Researcher: What are we looking at?

Modeller: A small binder of 68 residues against a CarD-like/TRCF RNAP-interacting domain-containing protein from Bacillaceae. The two chains are these.

Target sequence: MFKIGDKIFYPMHGAGEIKGIENKEVLGRTQPYYLINIPISNLNVMVPVKNAQKLGIRPLTDPTRLDEILITLHERQIDSDIPWKDRFKIIMEKIKSGNIQDTATIYKYLLDRSKEKTLNTNEKALLSKVHKFLISEICMIQNINENEAEHLLIS

Starting binder: MEKQVKKLLGLPEDTELTSKKLYEEPNMTLYRYKYKDDNGKEKTQLVAAFGEDGQIYFGKYDEKFLEQ

Predicted complex (target, then binder):
């Protein structure tokens, strides 16, 4: 159970902060909701407390773990022998899980691919999405701005 | 508000959204949004918007929510 002030990652939305826990009535149903601010998207969401685990909402990655992931970023590989359509499905499943190591691996893969060839529209959108999610979590883990997080990601 | 809903739903900014108010209270409005996904299939999403004056929180609900 999260508390007010806790920092979390919401898969497909980004890193956020629990701003409140409030009972809300919707269509005759009253239950507690987390009120979450997600700065990278300039978005406020509310989710039922009981649904947080099902939605994959998790605490932010530990700073030591983040350092390990960033240091090993260049060692990560995705099998490029699979046809793109099948690779895209696998990539989307991994991004939807919200796992930071998987997201970092996909970021590195697409970034390296962009250096070898022009990315298509779907690949560009995907690279932008994983980059945004990584920056979002790094900013909140390290309490730094987006430019500073970008430097950590590319260094 | 339409921009925030697109971000909530993970949709491109150029997505065509249509909406219908299902009911309204002083601090909450429930909408049904319709849009096409990246395969061109029509999707619906219930969205509750709570609050006012730039402090609006959005909740997502399945259509099954209306059946109860």
């Amino acid at each position: 159970m999260f508390k007010i002030g806790d920092k979390i990652f919401y898969p497909m939305h980004g890193a956020g902060e629990i701003k409140g826990i409030e009972n809300k009535e919707v269509l005759g149903r009253t239950q507690p909701y987390y009120l979450i601010n997600i700065p990278i998207s300039n978005l406020n969401v509310m989710v039922p407390v009981k649904n947080a685990q099902k939605l994959g909402i998790r605490p932010l990655t530990d700073p030591t773990r983040l350092d390990e992931i960033l240091i090993t970023l260049h060692e990560r590989q995705i099998d490029s022998d699979i046809p793109w359509k099948d690779r895209f499905k696998i990539i989307m499943e991994k991004i939807k899980s919200g796992n930071i190591q998987d997201t970092a691996t996909i970021y590195k893969y697409l970034l390296d691919r962009s250096k070898e060839k022009t990315l298509n529209t779907n690949e560009k959108a995907l690279l932008s999405k994983v980059h945004k999610f990584l920056i979002s979590e790094i900013c909140m883990i390290q309490n730094i701005n987006e430019n500073e997080a970008e430097h950590l990601l590319i260094s | 508000m339409e921009k925030q809903v697109k971000k909530l739903l993970g949709l491109p900014e150029d997505t065509e959204l249509t909406s219908k108010k299902l009911y309204e209270e002083p601090n909450m409005t429930l909408y049904r949004y319709k849009y096409k996904d990246d395969n061109g299939k029509e999707k619906t999403q219930l969205v509750a918007a709570f609050g006012e004056d730039g402090q609006i929180y959005f909740g997502k609900y399945d259509e099954k929510f209306l059946e109860q």

Researcher: Where on the target does the binder sit?

Modeller: Mostly on its strands. Val26, Leu35, Leu43, Val45 and Met46 offer greasy surface, with Leu27 in a loop beside them. Polar and charged residues lie among them: His13, Glu22, Lys24, Arg29, Tyr33 and Asn44. The binder meets this site with an N-terminal helix, four strands and a short C-terminal helix. Structures and binding effects alike are computed, by scoring interfaces that a model generates, and nothing here is measured.

Researcher: Start with Phe50, on the binder's third strand. Any binding benefit from F50D?

Modeller: None; it's a predicted liability, and a large one. In the parent, Phe50 lies against the target's Lys24, Val26 and Met46. With Asp50 the model finds no arrangement it trusts. Probably a small, charged side chain can't replace a large aromatic one against Val26 and Met46, even with Lys24 nearby. The parent stays.

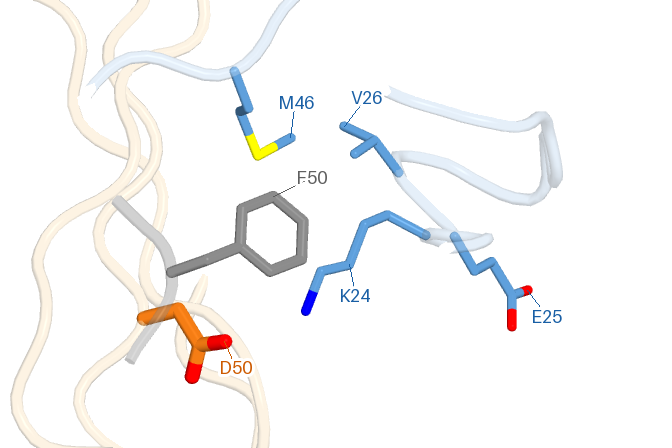
Close-up of F50D, with the old side chain in gray, the new one in orange and the target's Lys24, Glu25, Val26 and Met46 in blue. In every panel, a dashed line is a polar contact in that particular model; the text goes by what most predictions agree on, which may be fewer bonds.

Researcher: How does predicted binding shift, if at all, with K60P on the fourth strand?

Modeller: It shifts sharply downward. Lys60 makes only glancing contact with the target's His13, so little side-chain contact is at stake. Yet the mutant has no reliable predicted pose. Proline has no backbone N-H to give and often disrupts strands, which is the likelier problem. The parent is unchanged.

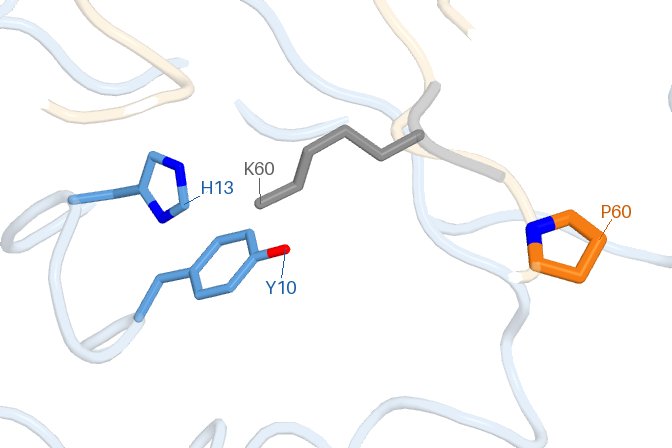
Close-up of K60P beside the target's Tyr10 and His13.

Researcher: Compare the double mutant K60P, Y61K with the parent: which is expected to bind more tightly?

Modeller: The parent, by a wide margin. Its Tyr61 packs against the target's Val26 and Tyr33 and hydrogen-bonds to Tyr33. In the double mutant, neither Pro60 nor Lys61 has a dependable placement. K60P alone already brings a large predicted loss, so this result can't tell us what Y61K does. The parent carries on.

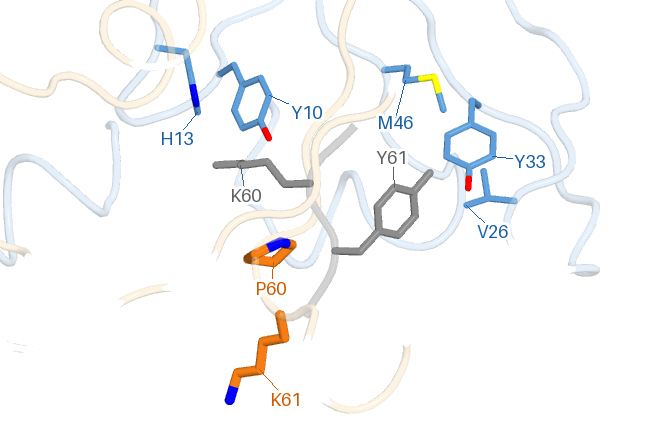
Close-up of K60P and Y61K beside the target's Tyr10, His13, Val26, Tyr33 and Met46.

Researcher: Next, L8G on the first helix together with I56L on the fourth strand. Any binding benefit?

Modeller: No, a large predicted loss. Leu8 packs against the target's Leu43, while Ile56 only grazes Asn44. The mutant's interface can't be placed with confidence. Glycine removes the side chain that meets Leu43 and tends to loosen helices, so L8G is the natural suspect, but the two mutations aren't separated. We keep the parent.

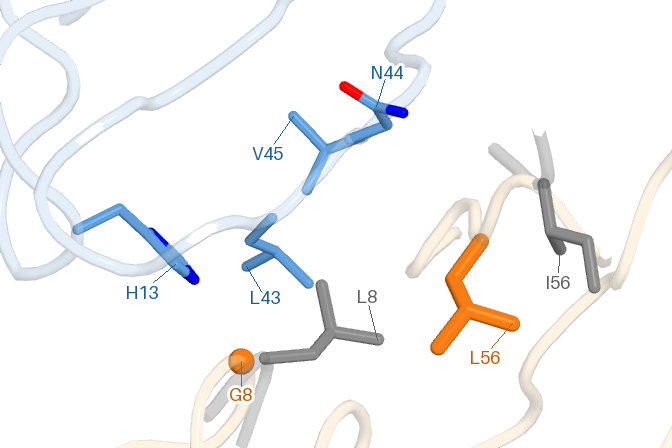
Close-up of L8G and I56L beside the target's His13, Leu43, Asn44 and Val45.

Researcher: Back to Phe50. How does predicted binding shift with F50V, which stays hydrophobic?

Modeller: Strongly downward again. Phe50's contacts with the target's Lys24, Val26 and Met46 have no trustworthy counterpart in the mutant. Valine is greasy but much smaller and not aromatic, so the site seems to need bulk here as well as hydrophobicity. The parent holds.

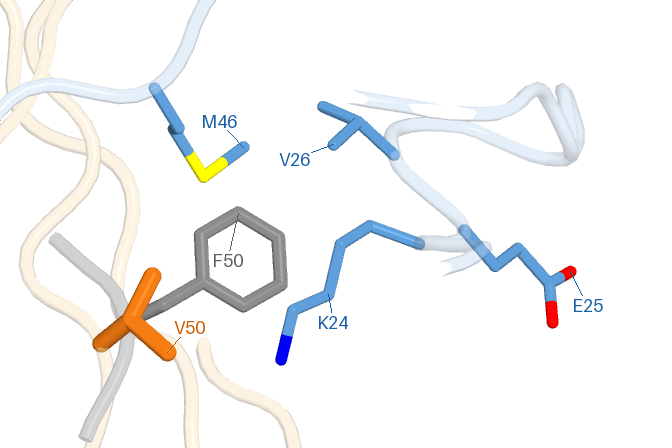
Close-up of F50V beside the target's Lys24, Glu25, Val26 and Met46.

Researcher: Compare the Y23F, E52Q mutant with the parent: which is predicted to bind better?

Modeller: The mutant, by a plain margin. On the first strand, Tyr23 packs on the target's Leu27 and its side chain hydrogen-bonds to that residue's backbone; Phe23 keeps only the packing. On the third strand, Glu52 has no steady contact, whereas Gln52 hydrogen-bonds to Lys24 and packs on Leu35. Elsewhere, Gln68 gains a hydrogen bond to Arg29 and Tyr57 loses its contact with Ile36.

Researcher: Why would losing a negative charge help next to a lysine?

Modeller: The target's Glu22 is also close by, so a neutral amide may suit this mixed patch better. That is an inference, and the pair alone doesn't divide the credit. Both mutations carry forward, so the parent now has Phe23 and Gln52.

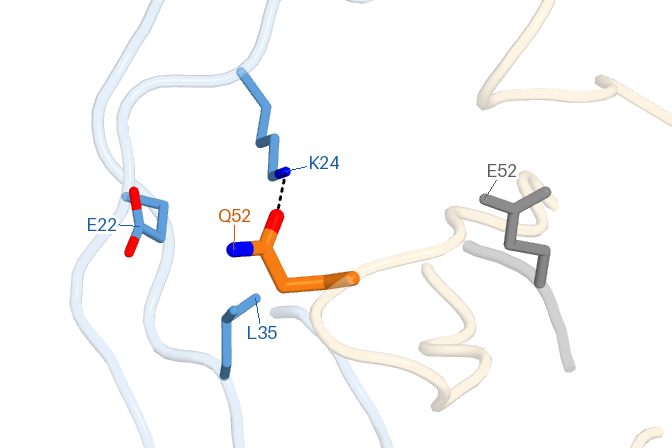
Close-up of E52Q beside the target's Glu22, Lys24 and Leu35.

Researcher: In this new parent, any binding benefit from F23L?

Modeller: None; the predicted loss is large. Phe23 packs on the target's Leu27, and with Leu23 the model offers no firm pose. Leucine is hydrophobic too, so the loss of the aromatic ring is the likeliest reason. Phe23 stays.

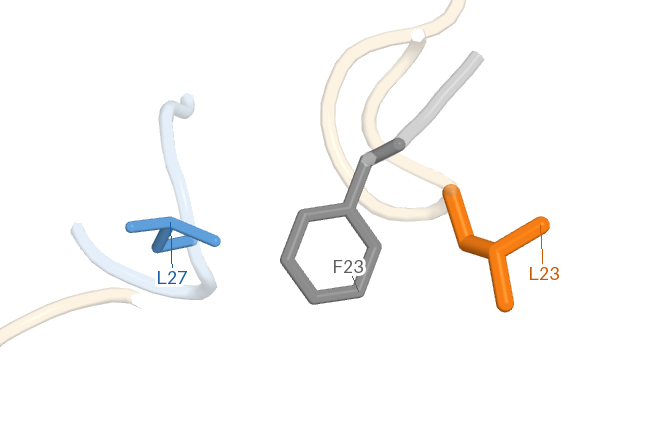
Close-up of F23L beside the target's Leu27.

Researcher: How does predicted binding shift with L30R, on the second strand?

Modeller: Far downward. Leu30 also packs on the target's Leu27, and Arg30 leaves the interface without a credible arrangement. Putting a positive charge where a greasy side chain meets a leucine is probably unfavorable. The parent keeps Leu30.

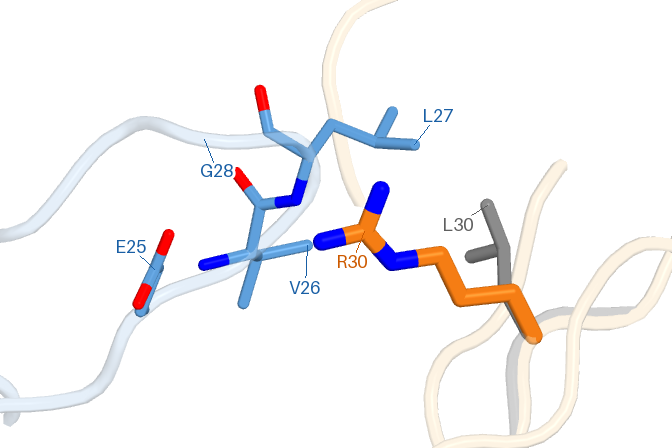
Close-up of L30R beside the target's Glu25, Val26, Leu27 and Gly28.

Researcher: Compare the F23K, Y57W mutant with the parent: which should bind more tightly?

Modeller: The parent, and the predicted gap is large. Phe23 sits on the target's Leu27, and Tyr57, on the fourth strand, covers Leu35, Asn44, Val45 and Met46. Neither replacement has a settled position. Lysine is a poor match for Leu27, but the effect of Y57W can't be read separately here. No change to the parent.

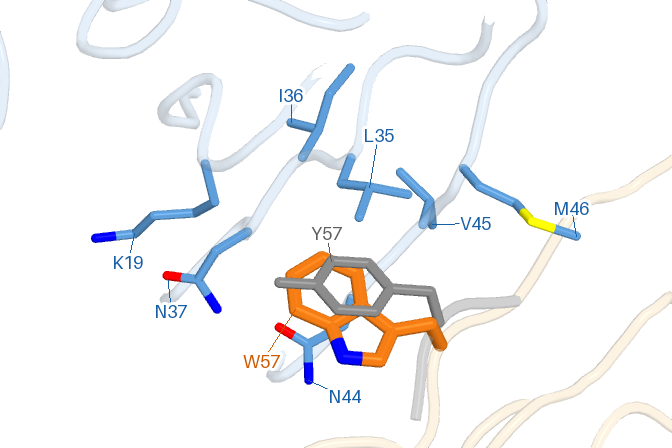
Close-up of Y57W beside the target's Lys19, Leu35, Ile36, Asn37, Asn44, Val45 and Met46.

Researcher: What about L30I, a much gentler change? Any binding benefit?

Modeller: No, a predicted loss, though a smaller one than with L30R. Ile30 still packs on the target's Leu27. Around it, Met28 gains contact with Val26 and Gln52 with Glu22, while Tyr57 loses Met46 and Phe65 loses Val26. Perhaps the different shape of isoleucine disturbs its neighbors, but the contacts don't settle it. Leu30 remains.

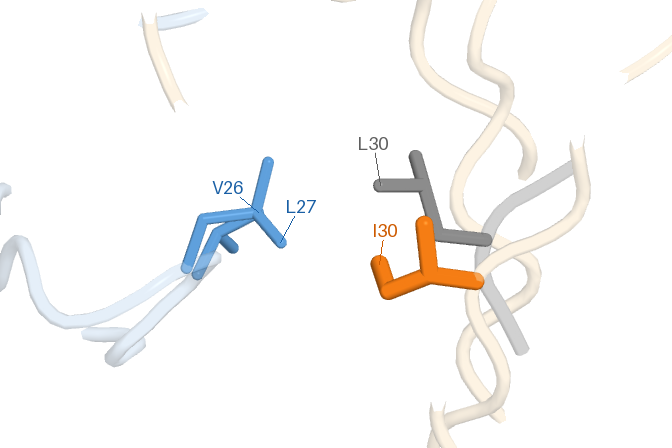
Close-up of L30I beside the target's Val26 and Leu27.

Researcher: Now Tyr61 on its own. How does predicted binding shift with Y61R?

Modeller: Steeply downward. Tyr61 packs on the target's Val26 and Tyr33 and hydrogen-bonds to Tyr33. Arg61 instead hydrogen-bonds to the backbone of Ser41 and packs on Leu43, in a different overall pose. The charged side chain finds partners, but the original binding arrangement is gone. The parent stands.

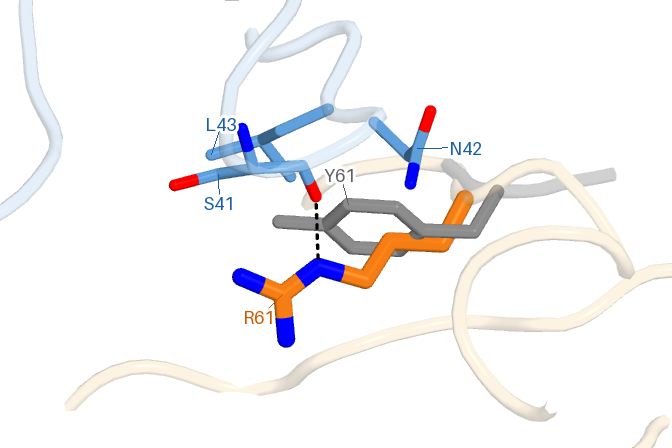
Close-up of Y61R beside the target's Ser41, Asn42 and Leu43.

Researcher: Compare the L30K, Q55R mutant with the parent: which has the stronger predicted binding?

Modeller: The parent, by far. Leu30 rests on the target's Leu27, and Gln55, on the fourth strand, hydrogen-bonds to Asn44. The mutant gives no dependable view of either contact. L30K puts a charge where L30R also fares badly, so it may be enough to explain the drop; Q55R remains untested by itself. The parent is kept.

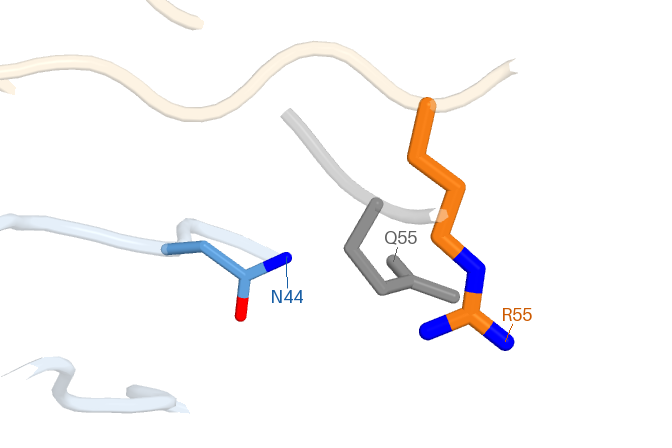
Close-up of Q55R beside the target's Asn44.

Researcher: Any binding benefit from Y57W combined with F58E?

Modeller: None, and the predicted penalty is large. Tyr57 contacts the target's Leu35, Asn44, Val45 and Met46. Phe58 packs on Leu43, and its backbone pairs with those of Asn44 and Met46. No reliable pose survives. A charged glutamate is a poor replacement against Leu43, but Y57W again comes with a partner, so its own effect stays unknown. The parent is unaltered.

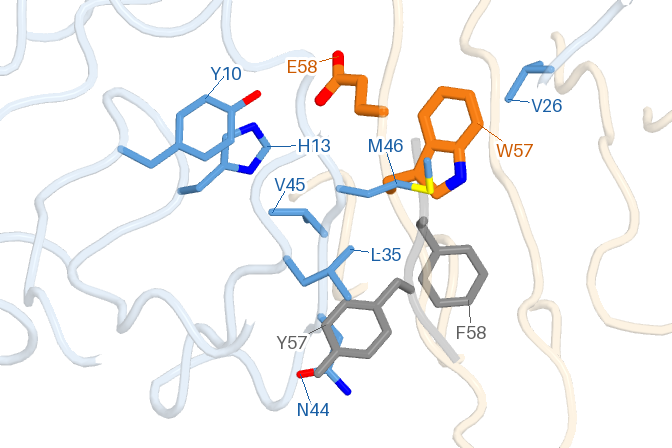
Close-up of Y57W and F58E beside the target's Tyr10, His13, Val26, Leu35, Asn44, Val45 and Met46.

Researcher: Suppose we restore the original tyrosine with F23Y, keeping Gln52. How does predicted binding shift?

Modeller: It doesn't, to any meaningful degree. Tyr23 has no steady contact with the target in this model, Phe65 loses Val26, and Gln68 loses its hydrogen bond to Arg29. Those losses don't translate into a clear predicted cost, and the contacts don't say why.

Researcher: Does that tell us anything about the earlier pair?

Modeller: Yes. This mutant is the starting binder plus E52Q alone, and it performs about as well as the pair. So E52Q appears to account for most of the predicted gain, with Phe and Tyr nearly interchangeable at 23. The parent retains Phe23.

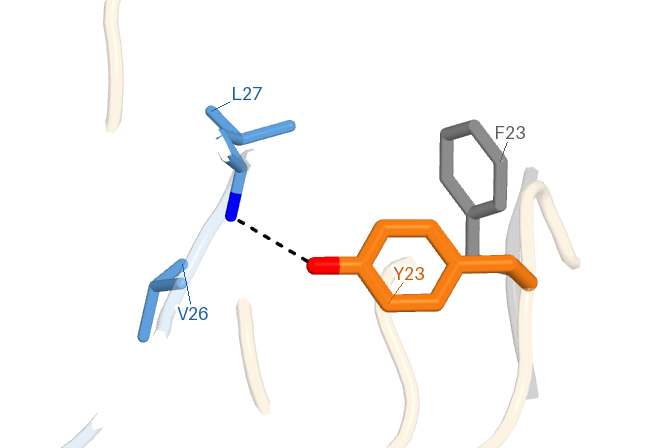
Close-up of F23Y beside the target's Val26 and Leu27.

Researcher: Compare the Q52N mutant with the parent: which is predicted to bind more tightly?

Modeller: Neither; they look equivalent. Asn52 keeps the hydrogen bond to the target's Lys24 and the packing on Leu35, and Met28 gains contact with Val26. Asparagine carries the same neutral amide on a shorter side chain, which probably explains the tie. Gln52 stays in the parent.

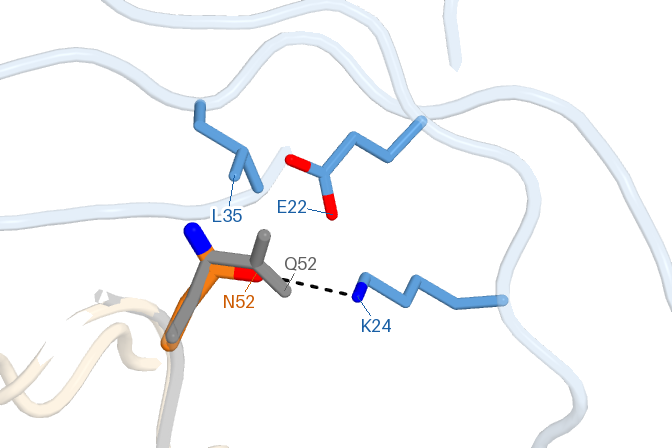
Close-up of Q52N beside the target's Glu22, Lys24 and Leu35.

Researcher: On the first helix, any binding benefit from K7L with L8N?

Modeller: No, a large predicted loss. Lys7 packs on the target's Ser41 and hydrogen-bonds to its backbone; Leu7 makes only fleeting contacts. Asn8 still packs on Leu43, as Leu8 does, and its backbone adds a hydrogen bond to His13. Gln68 loses its bond to Arg29. A polar residue may suit Leu43 less well, but the surviving contacts don't fully explain so large a drop, and the two mutations can't be separated. The parent is retained.

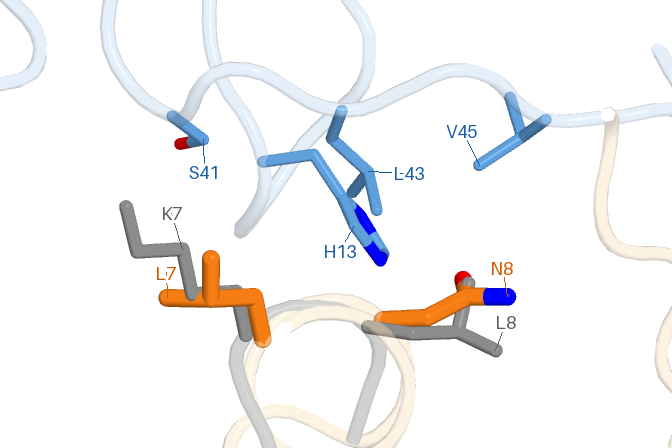
Close-up of K7L and L8N beside the target's His13, Ser41, Leu43 and Val45.

Researcher: How does predicted binding shift with G59V, on the fourth strand?

Modeller: It shifts upward, by a plain margin. Gly59 only brushes the target's Met46, whereas Val59 packs on both Met46 and Tyr33. On the helix, Lys7 trades its Ser41 contacts for packing on Leu43, while Leu8 gives up Leu43 and gains a backbone hydrogen bond to His13. Valine adds greasy surface and generally suits strands, a likely reason for the gain. G59V joins the parent.

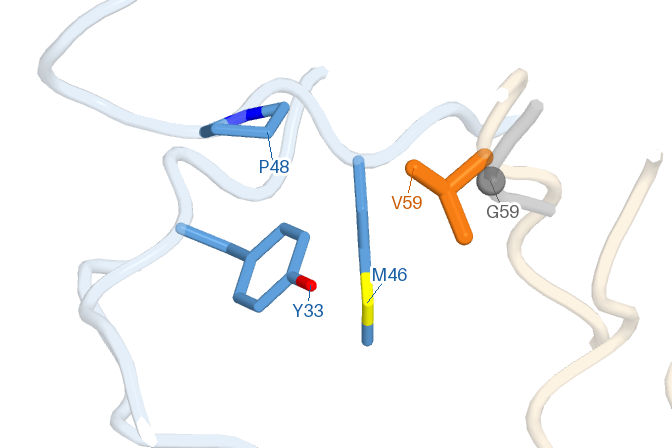
Close-up of G59V beside the target's Tyr33, Met46 and Pro48.

Researcher: Which design is the overall best, then?

Modeller: This one, the starting binder with Y23F, E52Q and G59V. It is predicted to be far better than the start, and its modelled interface is confident. Whether it truly binds is unknown.

Final binder: MEKQVKKLLGLPEDTELTSKKLFEEPNMTLYRYKYKDDNGKEKTQLVAAFGQDGQIYFVKYDEKFLEQ

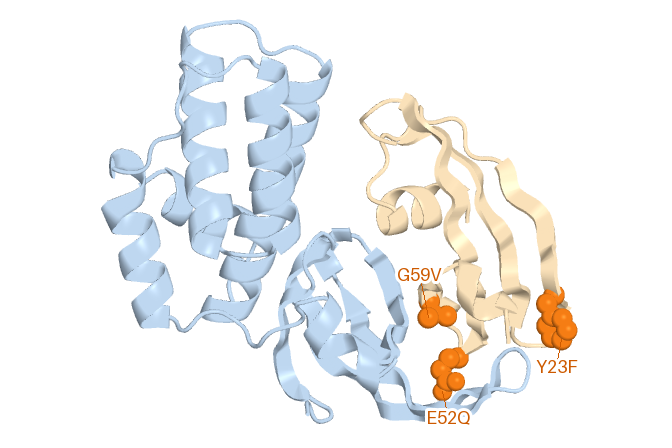
The whole final complex, target in pale blue and binder in pale orange, with side chains that differ from the start as orange spheres.

Researcher: So what does this target want from a binder?

Modeller: The predictions favor a large aromatic at 50, against the target's Lys24, Val26 and Met46; both aspartate and the smaller valine fare badly. They favor an aromatic at 23 near Leu27, either Phe or Tyr, over leucine. Position 30 favors leucine itself: isoleucine costs something and arginine far more. Tyr61 looks important for Val26 and Tyr33, since arginine there changes the pose.

Researcher: And the polar spots?

Modeller: At 52, a neutral amide, Gln or Asn, is favored beside Lys24 and Leu35. At 59, valine is favored over glycine, reaching Tyr33 and Met46.

Researcher: What should a designer avoid?

Modeller: Proline at 60 in the fourth strand, and charges facing the greasy patches. Keeping Tyr57, Phe58 and the helix residues Lys7 and Leu8 is the cautious choice, but their changes are only tried in combination, so their separate contributions remain open.